Client: How does an antibody grip a largely helical surface where acidic and basic side chains lie beside small hydrophobic patches? That is the problem posed by my target, a stress-response A/B barrel domain-containing protein.

Target: MIRHCVFMRFRDDVPSLDRQSIYRDLQTLCAKLPGALTITSGANVSPEEGMDKGFSEGFILDFADAAARDAYLVHPEHQEIAGRIVASTAGGTDGVFVFDMEV

Starting antibody Fv: VH: QVQLVESGGGVVRPGRSLRLSCAASGFTISEEWMNWVRQAPGKGLEWVAYIGITSGRGYYRDSVKGRFTISRDDSKNTLYLQMNSLRTEDTAVYYCARAEDVPYNKPLIHFLMSVWGLGTTVTVSS VL: DIVMTQSPLSLSVTPGEPASISCRSSQSLLWFYGANKLDWYLQKPGHSPQLLIYLASKRASGVPDRFSGSGSGTEYTLKISRVEAEDVGVYYCMQSYDILPTFGQGTKLEIK

Backbone model:
């Protein structure tokens, strides 16, 4: 199983509703993809202030295997959502943190 | 063959509406990133709007947002641009363009506008 | 919006001589994986635009190899190694890094 972790530095001028729309559209996409098992999204609630390096919210998506993760990455709806994410971050692509682990 | 044919242009007064159509042939319009690009007389190219593939979400240049609506009718394989509250600065040739994606195994929005129509002329004058 | 600035805005070239067009962006267009999301279009007189170069340096199908693109980040260049009469028209750079794409002002190429 692949755990795909993605965290963002959203700009302060990005409304909460726009951020929620991104997470909702990801959830809708994952429901269509048989190898996308679960998605969880949220903000950092750690008491360890400053340790998130500004990556204060995001999502975690579990895939059945690497092939399912790869199919998600190139899916046209994901590519559209990824563009909306990068357009919403501070520093563009520098405002996105990605970490995949085998679990 | 792949072809895009725009229609619906004309001469209108400010504040009026027009609806542009772009009939597509040789491909399925709902499977591609479809765009409107305009060019004012003697001026450069200006991107106006595109529509998301399966989402149907419209994306707009700020100067037209709230006045223009991009849409498609999949049964007619036709893209539309509804233009309300037209202004003199909306005077342009309007092109329909299909954006292709390149094979790239990573997340990448890429607007390779490789197929263009011949354009339809919109003139907004008093 | 990402502002795209081209220079020169007009260029007059003797046939057979090289030409060079610059494009600068108001922010980096460098995407993940080293991809530069900058494309070049040519609009020949009386015609619709046509794609020339994508991802800064890749030639579109059917584009002659005398056209080449280079650059990264905020600075990009289109070069024509030997200008031909059929190369006349207006050249545009366009960024697709942002969700709202933008064109440069255009560079008019004429034969001297």
């Amino acid at each position: 199983m692949i755990r795909h972790c993605v965290f963002m530095r959203f700009r302060d001028d990005v409304p909460s509703l726009d951020r929620q729309s991104i997470y909702r559209d990801l959830q809708t996409l994952c429901a269509k993809l048989p190898g996308a098992l679960t998605i969880t999204s949220g903000a950092n609630v750690s008491p360890e202030e400053g340790m998130d390096k500004g990556f204060s919210e995001g999502f975690i998506l579990d895939f059945a295997d690497a092939a399912a993760r790869d199919a998600y990455l190139v899916h046209p709806e994901h590519q559209e959502i990824a563009g909306r994410i990068v357009a919403s971050t501070a520093g563009g692509t520098d405002g996105v943190f990605v970490f995949d682990m085998e679990v | 063959q792949v072809q895009l044919v725009e229609s619906g242009g004309g001469v209108v007064r400010p504040g009026r509406s027009l609806r542009l159509s772009c009939a597509a042939s040789g491909f399925t319009i709902s499977e591609e990133w479809m765009n409107w690009v305009r060019q004012a007389p003697g001026k450069g190219l200006e991107w106006v709007a595109y529509i998301g593939i399966t989402s149907g979400r419209g994306y707009y240049r700020d100067s037209v947002k709230g006045r223009f609506t991009i849409s498609r009718d999949d049964s007619k394989n036709t893209l539309y641009l509804q233009m309300n509250s037209l202004r003199t600065e909306d005077t342009a040739v309007y092109y329909c363009a299909r954006a292709e994606d390149v094979p790239y195994n990573k997340p990448l929005i890429h607007f390779l506008m490789s197929v263009w129509g011949l354009g339809t002329t919109v003139t907004v004058s008093s | 919006d990402i502002v795209m600035t081209q220079s020169p805005l007009s260029l007059s070239v003797t046939p057979g001589e090289p030409a060079s067009i610059s494009c600068r962006s108001s922010q980096s267009l460098l995407w993940f994986y080293g991809a530069n999301k900058l494309d070049w279009y040519l609009q020949k007189p009386g015609h619709s635009p046509q794609l020339l170069i994508y991802l800064a340096s890749k030639r579109a199908s059917g584009v002659p190899d005398r056209f080449s693109g280079s650059g990264s980040g905020t600075e990009y260049t289109l070069k024509i190694s030997r200008v031909e009469a059929e190369d006349v028209g207006v050249y545009y750079c366009m960024q697709s890094y942002d969700i709202l794409p933008t064109f440069g002002q255009g560079t008019k190429l004429e034969i001297k």

Consultant: Covering hydrophobic groups tends to pay, but charged groups stripped of water need new partners. The structures and binding verdicts here are all computed, not measured. Numbering runs sequentially along each chain, and each candidate is compared with the current lead, initially your starting Fv.

Client: What does heavy Thr54→Ile, in CDR-H2, do to binding?

Consultant: It greatly weakens predicted binding. The threonine rests against target Glu77 and hydrogen-bonds to it, whereas the isoleucine candidate has no reliable bound structure. Isoleucine removes the hydroxyl and adds bulk, which may be hard to accommodate here.

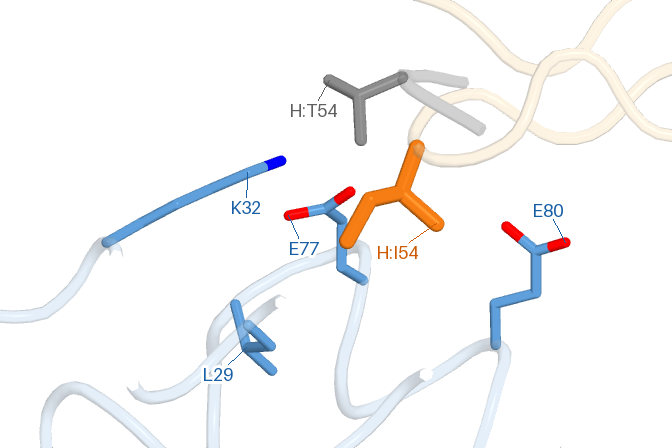
Heavy Thr54→Ile overlaid on the earlier pose near target Glu77 and Glu80, with the old side chain gray, the new one orange and target residues blue. Dashes in these pictures mark polar contacts in a single prediction; a bond that most other predictions lack is treated as absent in the text.

Client: So if I introduce light Phe32→Leu, in CDR-L1, does binding go down?

Consultant: Yes, it is predicted to drop sharply. The phenylalanine covers a patch formed by target Val86, Thr93 and Val96. With leucine, no convincing complex emerges, suggesting that a smaller hydrophobic group cannot stand in for the ring.

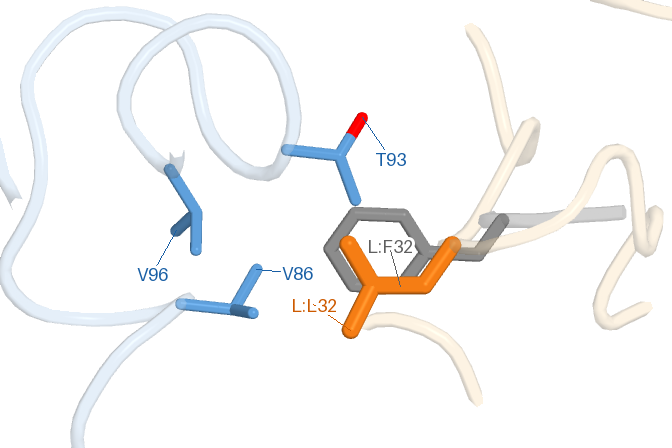
Light Phe32→Leu beside target Val86, Thr93 and Val96.

Client: Will light Phe32→Ser let the binder engage the target more strongly?

Consultant: No, far less strongly in the prediction, which cannot place the antibody with confidence. Serine is small and polar, so it probably leaves target Val86 and Val96 without the cover that the ring supplies.

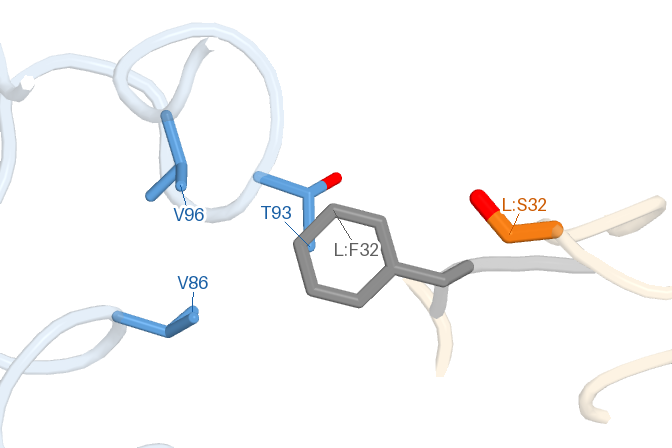
Light Phe32→Ser with target Val86, Thr93 and Val96.

Client: Is the interaction likely to be reinforced by light Phe32→Tyr?

Consultant: No, it is expected to be badly undermined. Tyrosine keeps the ring, yet gives no dependable binding arrangement. Its hydroxyl may crowd the target's valine patch or be buried without a partner.

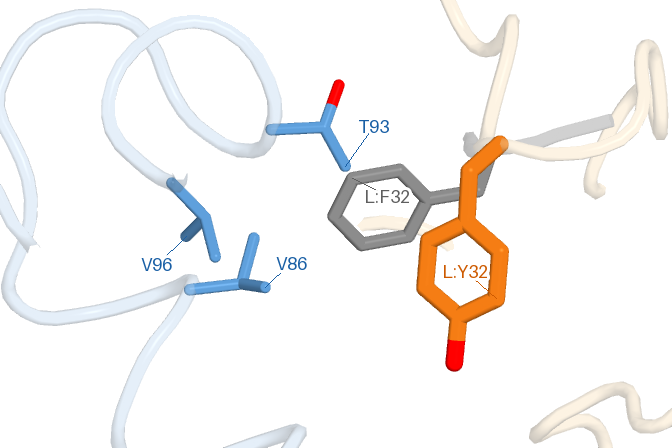
Light Phe32→Tyr near target Val86, Thr93 and Val96.

Client: Could you say whether heavy Gly52→Arg, in CDR-H2, is a favourable change?

Consultant: It is predicted to be very unfavourable. The glycine only grazes target Glu80, and with arginine the docking becomes uncertain. Opposite charges might attract, but there may be no room for a long side chain where glycine has none.

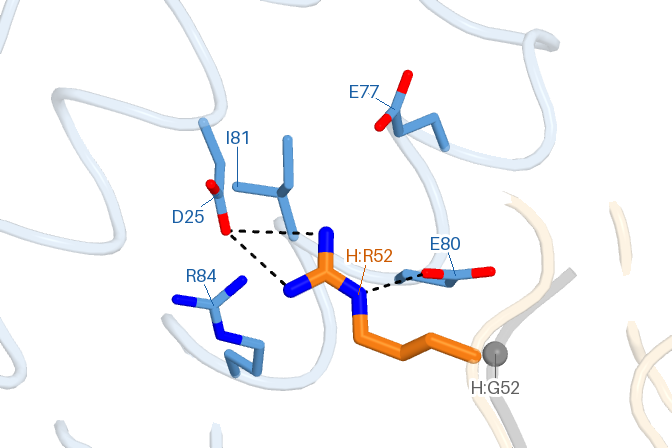
Heavy Gly52→Arg among target Asp25, Glu77, Glu80 and Arg84.

Client: What does heavy Tyr59→Arg, in the same loop, do to binding?

Consultant: It weakens modelled binding severely, leaving no trustworthy complex. The tyrosine hydrogen-bonds to target Glu80 and lies against both it and target Arg84. Arginine plausibly sacrifices that ring packing while bringing positive charges together.

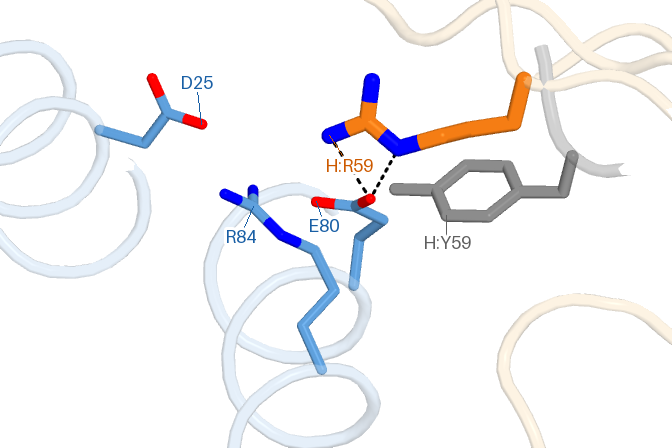
Heavy Tyr59→Arg with target Asp25, Glu80 and Arg84.

Client: If I introduce heavy Pro107→Tyr, in CDR-H3, does binding go down?

Consultant: No, predicted binding goes up, and this becomes the current lead. Proline contacts target Leu73 and His78, while tyrosine lies against target Leu73 and Asp70. Nearby, heavy Ile109 gains contact with target Val74, and heavy Phe111 with target Gln79. The broad ring, or release from proline's backbone constraint, may help the loop settle along the helix.

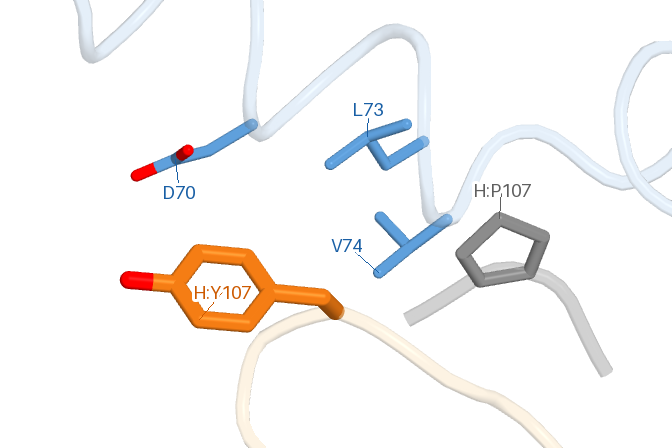
Heavy Pro107→Tyr near target Asp70, Leu73 and Val74, with the old binder overlaid on the new pose.

Client: Will heavy Ser55→Arg, in CDR-H2, let the binder engage more strongly?

Consultant: Yes, more strongly by prediction, so it joins heavy Tyr107 in the current lead. Serine hydrogen-bonds to target Glu80. Arginine instead forms a salt bridge with target Asp25 and a hydrogen bond with target Thr28, despite the positive target Arg24 nearby.

Its neighbours change partners too. Heavy Ile53 now meets target Glu77 and bonds through its backbone to target Glu80, while heavy Thr54 loses its hydrogen bond to target Glu77 and touches target Asp25. Heavy Arg57 gives up its bridge to that aspartate, and heavy Ile109 leaves target Val74. The gain may reflect this whole rearrangement.

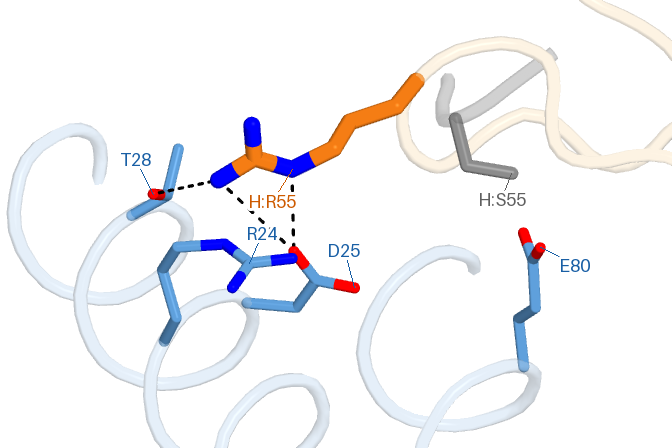
Heavy Ser55→Arg with target Arg24, Asp25, Thr28 and Glu80.

Client: Is the interaction likely to be reinforced by heavy Arg55→Phe?

Consultant: No, it is predicted to be undermined. The ring sits against target Asp25, Glu80 and Ile81 but cannot make arginine's salt bridge or hydrogen bond. Heavy Ile53 also loses its new contacts, and heavy Thr54 shifts from target Asp25 to Glu77. Heavy Arg57 regains its bridge to target Asp25 and bonds to target Ser21, apparently without making up the difference.

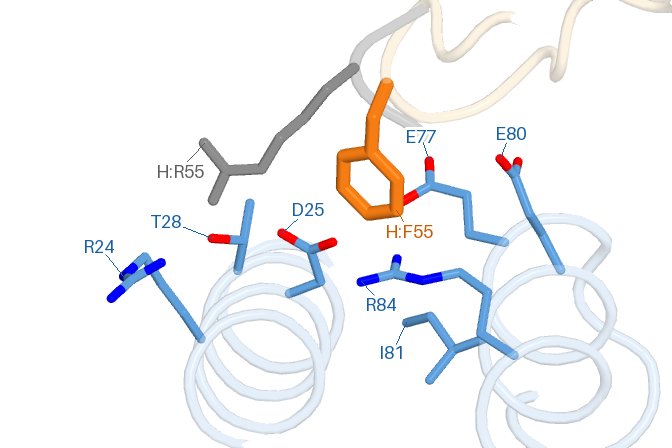
Heavy Arg55→Phe among target Asp25, Thr28, Glu80 and Ile81.

Client: Is light Trp31→Leu/Asp98→Tyr, spanning CDR-L1 and CDR-L3, favourable for binding?

Consultant: No, the computed effect is strongly unfavourable, with no credible bound arrangement. Light Trp31 lies over target Val86 and Thr93, whereas light Asp98 just brushes target Ala87. Losing the large ring is a plausible cause, but the two edits are not separated.

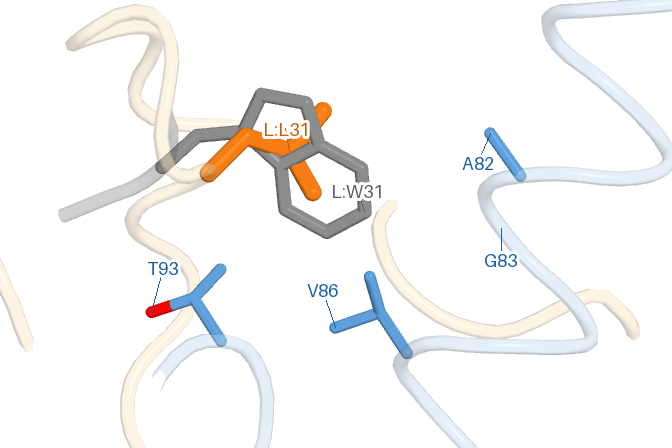
Light Trp31→Leu beside target Gly83, Val86 and Thr93.

Client: What does heavy Arg55→Val/light Phe32→Ile do to binding?

Consultant: It greatly weakens predicted binding, and the antibody's placement is unresolved. Valine cannot reproduce arginine's polar links to target Asp25 and Thr28, and isoleucine lacks the flat ring that covers the target's valine patch. Either loss could contribute.

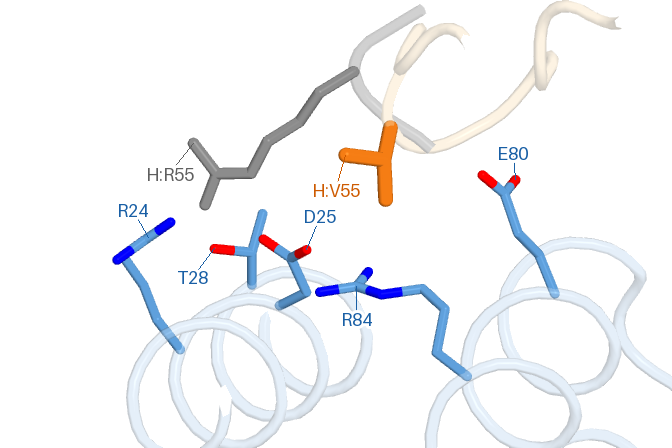
Heavy Arg55→Val overlaid on the earlier pose near target Arg24, Asp25 and Thr28.

Client: So if I introduce heavy Arg57→Ala/light Phe32→Asn, does binding go down?

Consultant: Yes, it is expected to drop steeply, with no reliable complex. Alanine trims away the side chain resting on target Arg84, though it also removes a like charge. Asparagine offers a polar amide to the target's valines. That fits the other losses at light position 32, but leaves the alanine's own effect unknown.

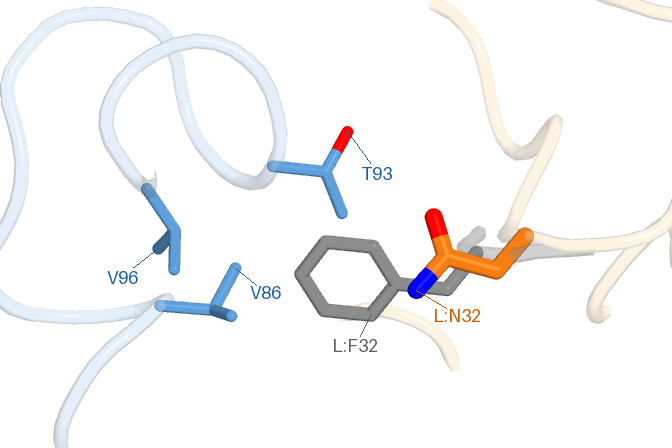
Light Phe32→Asn overlaid on the earlier pose beside target Val86, Thr93 and Val96.

Client: Will light Phe32→Leu, made in the current lead, let it engage more strongly?

Consultant: No, less strongly in the prediction. This time there is a bound structure to inspect: leucine only skims target Thr93 and loses the ring's contacts with target Val86 and Val96. The penalty is milder than in the starting Fv, perhaps because the heavy-chain edits help hold the complex together.

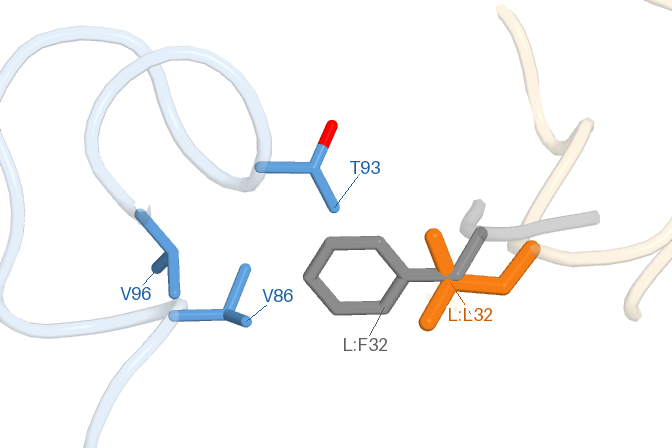
Light Phe32→Leu with target Val86, Thr93 and Val96.

Client: Is the interaction likely to be reinforced by heavy Thr54→Val/Ile109→Ser?

Consultant: Yes, reinforcement is predicted, and both edits enter the current lead. Valine loses threonine's side-chain hydrogen bond to target Glu80 but keeps the backbone one, and its packing extends from target Asp25 to Glu77, Glu80 and Ile81. Heavy Trp33 gains a hydrogen bond to that same Glu80. In CDR-H3, isoleucine's packing against target Pro76 and Gln79 gives way to serine's faint contact with target Val74 and Gln79.

Valine is about threonine's size, so it may fit where isoleucine does not. However, the surrounding loop has also changed since the isoleucine candidate, and neither edit in this pair can take sole credit.

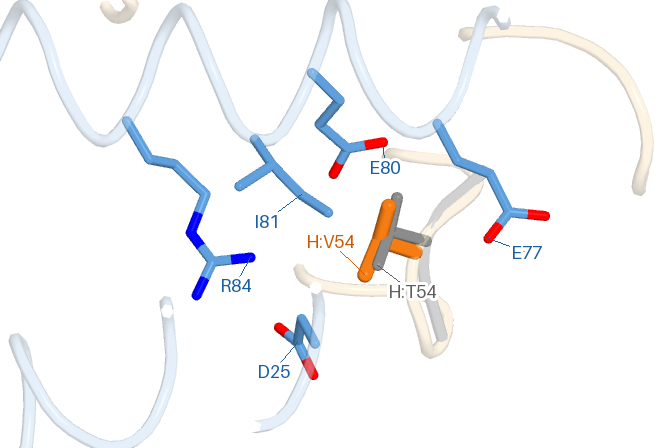
Heavy Thr54→Val among target Asp25, Glu77, Glu80 and Ile81.

Client: Could you say whether heavy Val54→Asn is favourable?

Consultant: It is predicted to be unfavourable, so valine stays. Its close packing dwindles to glancing contact with target Glu77 and Glu80, and heavy Trp33 loses its hydrogen bond to the latter. Despite the surrounding acids, this niche seems to prefer a compact, branched, nonpolar side chain to an amide.

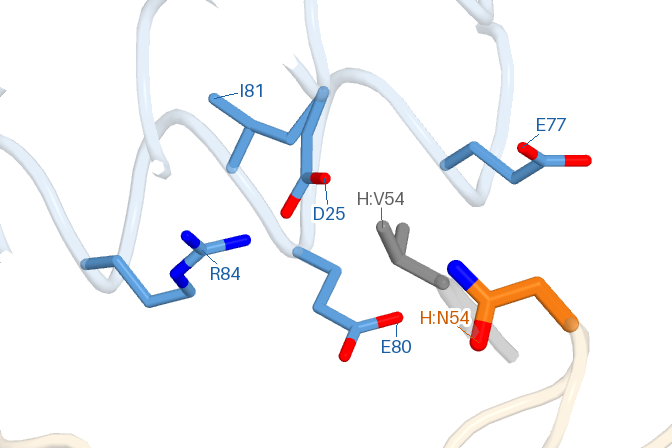
Heavy Val54→Asn near target Asp25, Glu77, Glu80 and Ile81.

Client: Which design comes out best overall?

Consultant: The one carrying heavy Thr54→Val/Ser55→Arg/Pro107→Tyr/Ile109→Ser, with the light chain unchanged. Its predicted binding is far better than the start's, and its interface is modelled with confidence.

Final design: VH: QVQLVESGGGVVRPGRSLRLSCAASGFTISEEWMNWVRQAPGKGLEWVAYIGIVRGRGYYRDSVKGRFTISRDDSKNTLYLQMNSLRTEDTAVYYCARAEDVPYNKYLSHFLMSVWGLGTTVTVSS VL: DIVMTQSPLSLSVTPGEPASISCRSSQSLLWFYGANKLDWYLQKPGHSPQLLIYLASKRASGVPDRFSGSGSGTEYTLKISRVEAEDVGVYYCMQSYDILPTFGQGTKLEIK

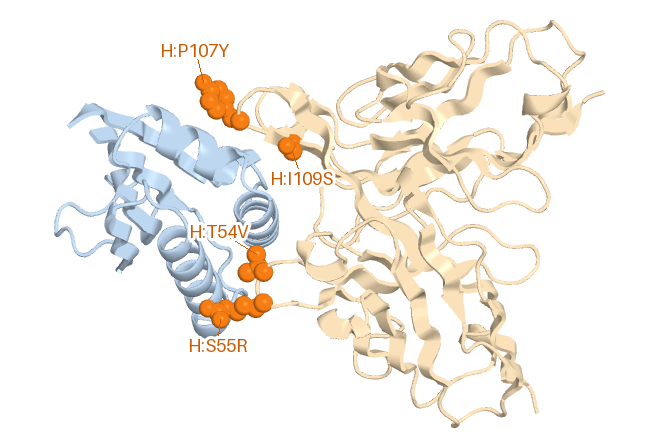
The whole final complex, with the target pale blue, the binder pale orange and side chains that differ from the start as orange spheres.

Client: What does this target want from a binder?

Consultant: The predictions favour aromatic cover over target Val86 and Thr93, supplied by light Trp31, Phe32 and Tyr97. Light Phe32 also reaches target Val96, and every candidate replacing it fares worse.

In the heavy chain, they favour compact valine at 54, seen together with serine at 109, arginine at 55 to reach target Asp25 and Thr28, and tyrosine at 107 against target Asp70 and Leu73. Heavy Lys106 adds a salt bridge to that Asp70. Target Glu80 is the polar hub, accepting hydrogen bonds from heavy Trp33 and Tyr59 and the backbone of heavy positions 53 and 54.

The predictions argue against arginine at heavy 52 or 59, isoleucine or asparagine at heavy 54, and phenylalanine at heavy 55. Positive charge near this target's acids appears to help only where the side chain fits and reaches a partner.